# Nanobody substitutions against a Shewanella CesT family chaperone

The target was a CesT family type III secretion system chaperone from Shewanella sp.

Target sequence: MSDSFSGTRSGSFTGTRPLHQQTVSAWISSIGQDRGLPLNLGEDGHCSLQCGDELQCIIEVPADDETQAVFLYIPLLSLPENDAAQLALTKAALELNMFGLETGGSQISLDNRTQHLVLSFAAQVEMLDEELFRQILGDFLDMGVSLHAKFLELSEQSLPSQHIKPATNSIIV

Starting nanobody, numbered sequentially along the chain: EVQLVESGGGLVQAGGSLRLSCVASGIDLDGKLMAWYRQPPGNERDWVATIYNKSIKYADSVKGRFTVSRDNAKNTLYLQMNSLEPEDTATYYCWDRFGDIWGQGTLVTVSS

All structures and effects on binding were computed, and none was checked by experiment.

## Phe98Tyr

In the first design, tyrosine replaced CDR3 Phe98, which rested against target Gly105. The substitution was predicted to be neutral and was not kept. Tyr98 hydrogen-bonded to the backbone of target Asn97 and Phe99 and touched Phe99 and Gly104, while binder Leu33 lost its Gly104 contact. The new bonds may only have repaid the cost of taking the hydroxyl out of water.

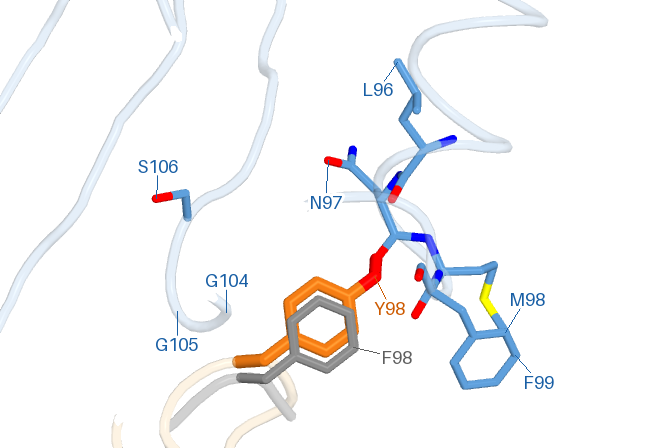
Phe98Tyr near target Asn97, Phe99, Gly104 and Gly105, with the old side chain gray, the new one orange and target residues blue. In every panel, a dashed line is a polar contact in that particular model; the text counts only contacts that most of the models share.

## Tyr52Arg

CDR2 Tyr52 lay against target Thr103, Gln135 and Ile136 and hydrogen-bonded to Asp139. Arginine here was predicted to be strongly deleterious and was rejected. The complex could not be modeled reliably. Although arginine could in principle pair with Asp139, it probably could not replace the ring's packing on Ile136.

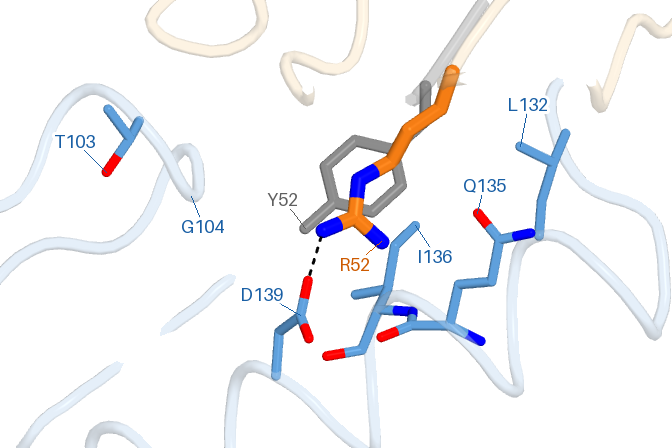
Tyr52Arg with target Thr103, Gln135, Ile136 and Asp139.

## Leu33Gln + Thr50Ser

CDR1 Leu33 touched target Gly104, Phe121 and Ile136, while CDR2 Thr50 contacted target Met127 and Leu132 and hydrogen-bonded to the Met127 backbone. Changing them to glutamine and serine was expected to hurt badly, so the parent sequence stood. No trustworthy binding pose emerged. Both substitutions reduced nonpolar surface facing a hydrophobic patch, a plausible cause, but their effects could not be separated.

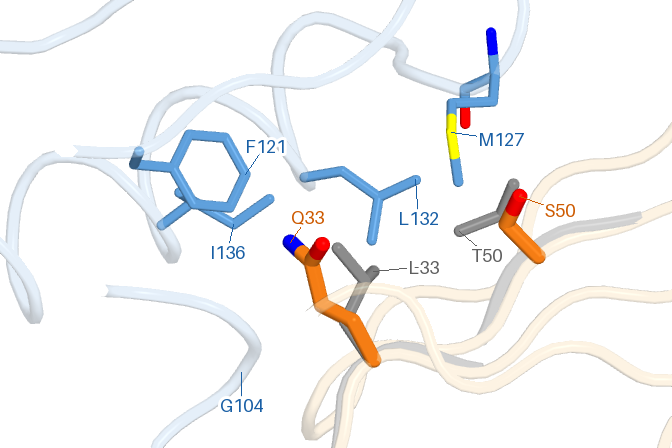
Leu33Gln + Thr50Ser overlaid on the parent pose, with target Gly104, Phe121, Met127, Leu132 and Ile136.

## Lys32Arg

CDR1 Lys32, which only grazed target Glu102, became arginine. This design was superior by the score and became the parent sequence. Arg32 just brushed target Leu101. Elsewhere, binder Asn53 gained a hydrogen bond to target Gln135, and binder Leu33 lost contact with Gly104. Arginine's own contacts did not explain the gain, which may have been indirect.

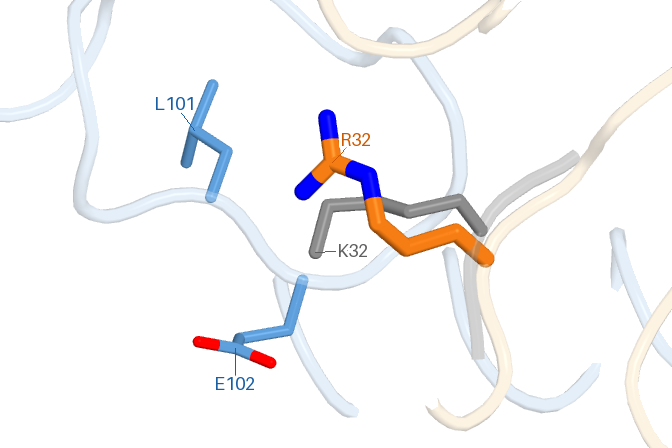
Lys32Arg beside target Leu101 and Glu102.

## Gly99Leu

Leucine replaced CDR3 Gly99, which had no persistent contact with the target. The substitution was predicted to be very harmful and was discarded. Leu99 found no steady partner either. Binder Leu33 gained a backbone hydrogen bond with target Thr103, and binder Phe98 traded target Gly104 for Glu102. In CDR2, Asn53 lost its bond to target Gln135 and Ser55 its packing against Glu131. These shifts suggested a disturbed pose but gave no clear cause for so large a penalty.

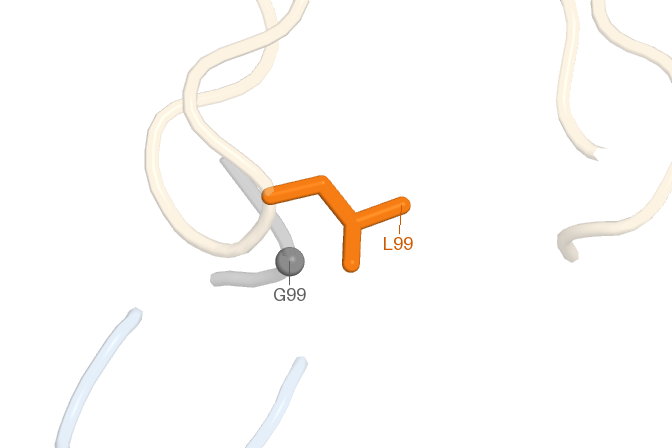
Gly99Leu, with no target residue close enough to draw.

## Ala35Leu

CDR1 Ala35, in marginal contact with target Met127, was enlarged to leucine. The design was far inferior by the score and was dropped. The nanobody could not be placed with confidence. Leucine may have been too bulky for the space beside Met127, which binder Trp47, Thr50 and Trp95 already contacted.

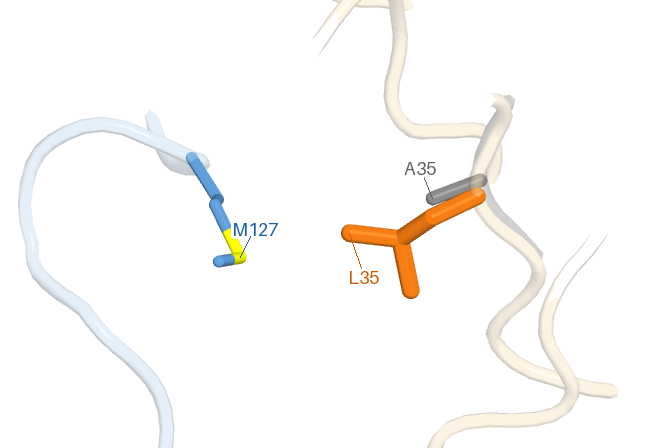
Ala35Leu next to target Met127.

## Arg97Asn

CDR3 Arg97 leaned on Phe121 in a target strand and hydrogen-bonded to the backbone of neighboring Ala122. Asparagine was predicted to be beneficial and joined Arg32 in the parent sequence. Asn97 kept the Ala122 bond. Binder Leu33 reached target Met127, binder Asn53 bonded to target Asp139, and binder Phe98 exchanged target Gly104 for Gly100. A shorter, uncharged side chain probably suited this largely nonpolar surface better.

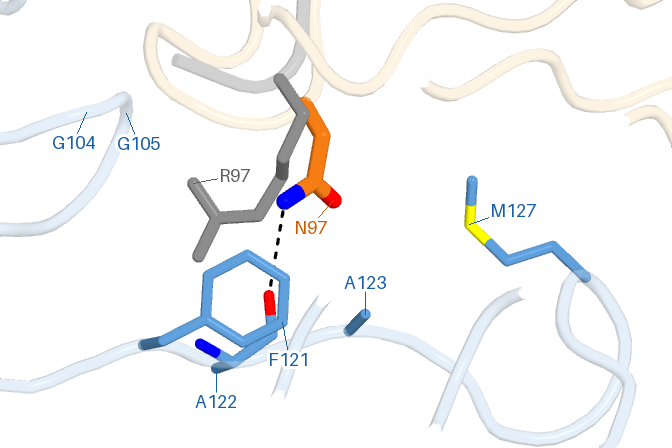
Arg97Asn with target Phe121, Ala122 and Met127.

## Asp28Glu

CDR1 Asp28, which touched target Leu101, was lengthened to glutamate. The substitution was predicted to be harmless, but offered no gain and was not adopted. Glu28 made no lasting target contact, suggesting that touching Leu101 had contributed little.

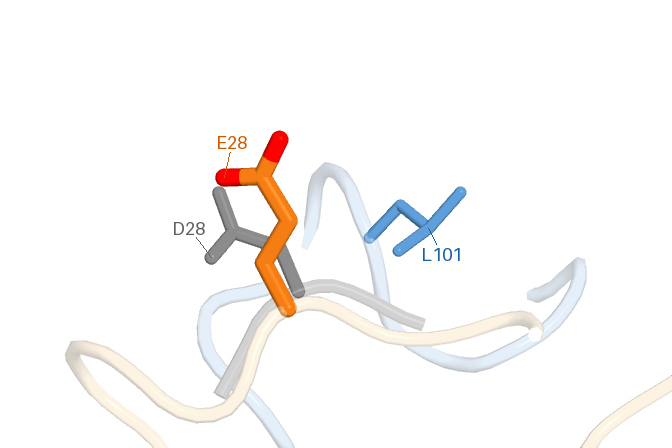
Asp28Glu near target Leu101.

## Asn53Arg + Ser55Leu

Two CDR2 residues facing a target helix changed together. Asn53 had hydrogen-bonded to target Asp139, while Ser55 had bonded to target Glu131 and Gln135 and touched Glu131 and Leu132. The pair was expected to help, and both were carried forward.

Arg53 formed a salt bridge with Asp139 and lay along Gln135. Leu55 covered Glu131, Leu132 and Gln135, and binder Tyr52 picked up contact with target Thr103. Either charge pairing or broader packing on the helix could have contributed, and this design did not distinguish them.

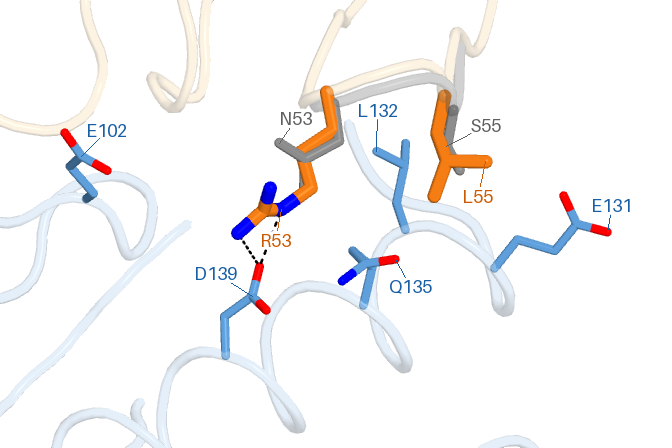
Asn53Arg + Ser55Leu with target Glu131, Leu132, Gln135 and Asp139.

## Trp95Tyr

CDR3 Trp95 sat against target Met127. Tyrosine was predicted to be neutral, and tryptophan stayed. Tyr95 still touched Met127, while nearby contacts were redistributed: target Phe121, for example, lost binder Leu33 and gained binder Phe98. The smaller aromatic ring appeared sufficient to cover the methionine.

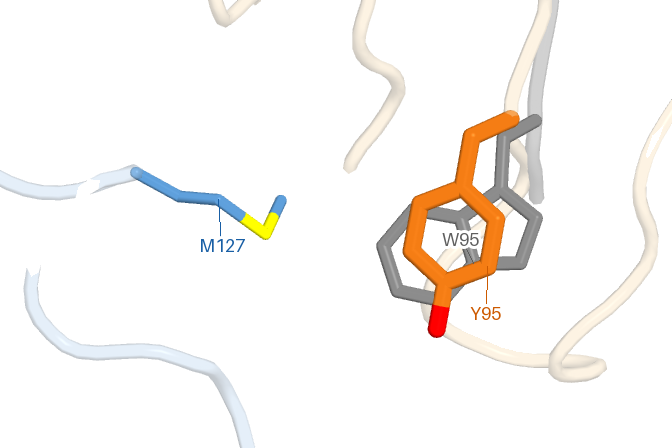
Trp95Tyr beside target Met127.

## Asp28Ile + Gly99Leu

Neither CDR1 Asp28 nor CDR3 Gly99 steadily touched the target in the current parent sequence. Replacing them with isoleucine and leucine was expected neither to help nor to hurt, and the pair was set aside. Ile28 skimmed target Leu101. Binder Leu99, Val2, Ile27 and Phe98 gathered around target Phe99, while binder Leu33 and Tyr52 lost target Ile136 and Thr103, respectively.

Gains and losses may have canceled. Gly99Leu alone had been predicted to be very harmful, so its tolerance here could have come from Ile28 or from the substitutions adopted in between.

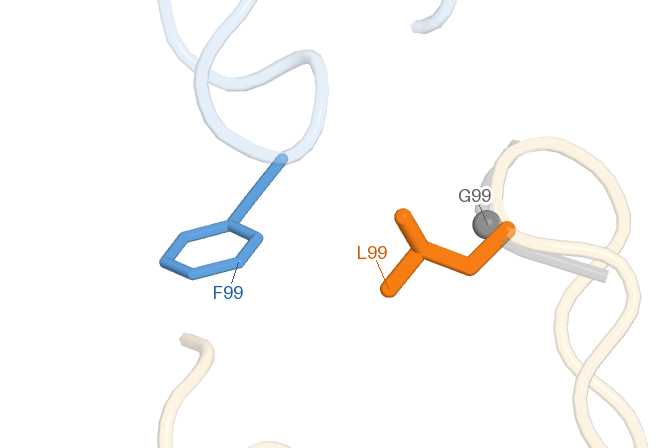
Binder substitution Gly99Leu with target Phe99.

## Lys57Arg

CDR2 Lys57 hydrogen-bonded to the backbone of target Glu126 and Leu128 and lay against Leu128 and Asp129. With arginine, the design was level by the score, leaving the parent sequence unchanged. Arg57 preserved those interactions and added target Leu132, while binder Leu33 reached Leu128. Both side chains apparently served equally well as hydrogen-bond donors to this loop.

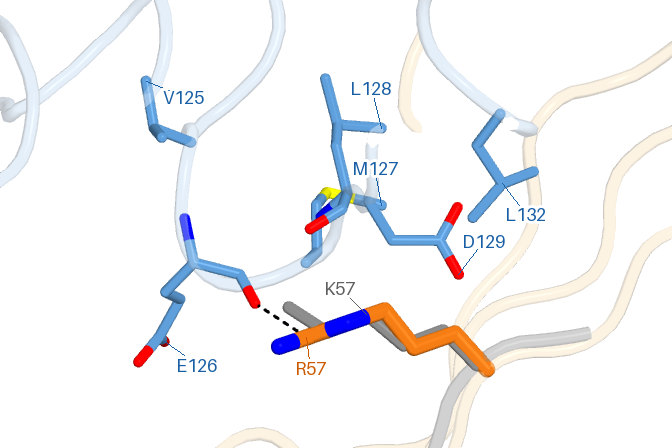
Lys57Arg with target Glu126, Leu128, Asp129 and Leu132.

## Lys57Asn

The same lysine, bonded to the target backbone at Glu126 and Leu128, was next shortened to asparagine. This was predicted to be harmless but was not retained. Asn57 bonded to the backbone of target Met127 and Leu128 and touched Asp129 and Leu132. Positive charge therefore seemed unnecessary, at least while backbone hydrogen bonding continued.

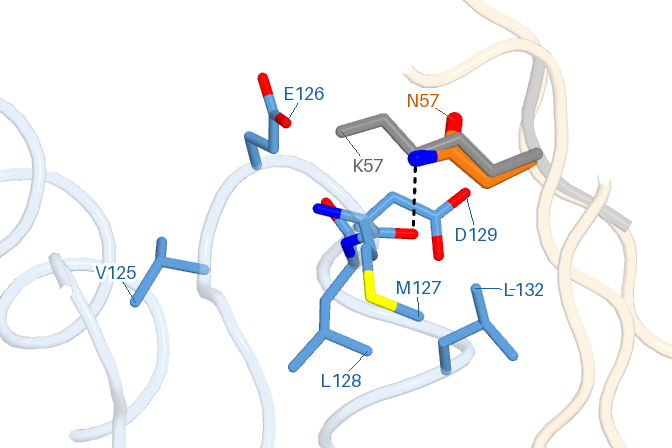
Lys57Asn with target Glu126, Met127, Leu128, Asp129 and Leu132.

## Arg53Leu

CDR2 Arg53 touched target Gln135 and formed the salt bridge with Asp139. Leucine was predicted to be neutral, so arginine remained. Leu53 kept the Gln135 contact without the salt bridge, and binder Tyr52 lost target Thr103. The charge pair thus looked dispensable, hinting that packing at position 53, 55 or both lay behind their earlier joint gain.

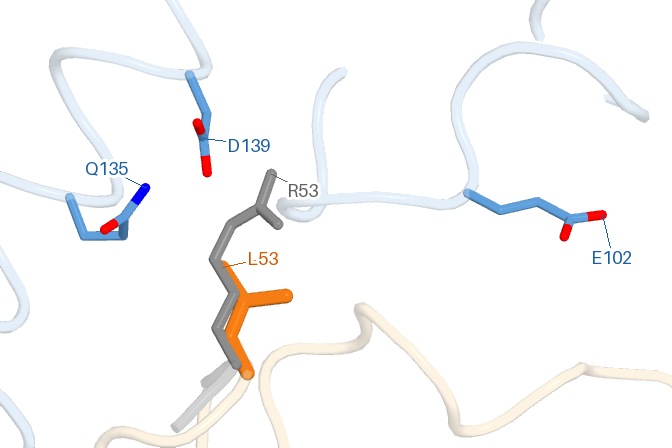
Arg53Leu near target Glu102, Gln135 and Asp139.

## Asn97Leu

Leucine replaced CDR3 Asn97, which hydrogen-bonded to the backbone of target Ala122. The design was about equal by the score and was not taken forward. Leu97 gave up that bond and nestled against target Phe121 and Met127. Binder Leu33, Tyr52 and Phe98 lost target Met127, Thr103 and Gln107, respectively. Nonpolar packing plausibly made up for these losses, consistent with a site that preferred uncharged residues shorter than arginine.

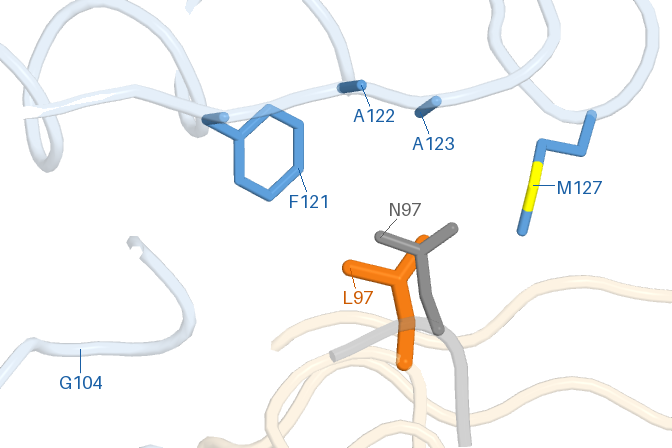
Asn97Leu with target Phe121, Ala122 and Met127.

## Lys32Arg + Asn53Arg + Ser55Leu + Arg97Asn

The best design overall carried these four substitutions. It was far superior to the starting nanobody by the score, and its interface was modeled with confidence.

Final sequence: EVQLVESGGGLVQAGGSLRLSCVASGIDLDGRLMAWYRQPPGNERDWVATIYRKLIKYADSVKGRFTVSRDNAKNTLYLQMNSLEPEDTATYYCWDNFGDIWGQGTLVTVSS

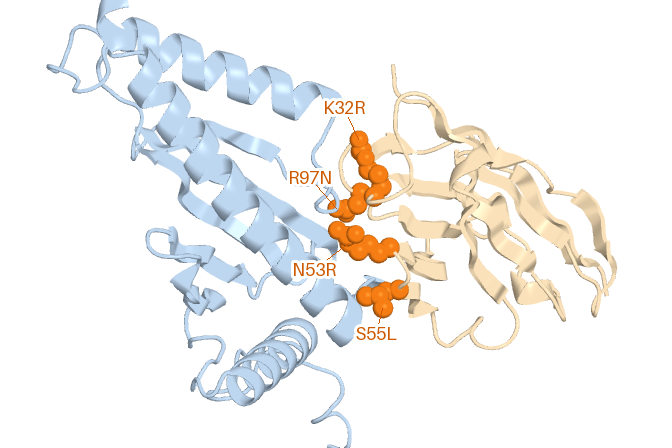
The whole final complex, with the target pale blue, the binder pale orange and the substituted side chains as orange spheres.

The predictions favored a binder that covered target Phe121, Met127, Leu132 and Ile136 with nonpolar surface. Binder Leu33, Trp47, Thr50, Tyr52 and an aromatic residue at 95 supplied it, with Thr50 and Tyr52 also making hydrogen bonds. Around this core, they favored arginine at 32, asparagine or leucine at 97, and leucine at 55 together with arginine or leucine at 53. Each hydrogen-bond donor tried at 57 was acceptable, as was phenylalanine or tyrosine at 98.

The predictions argued against arginine at 52 or 97, leucine's bulk at 35, and making 33 and 50 more polar together. Glycine was the safer choice at binder position 99, where tolerance of leucine depended on the rest of the sequence.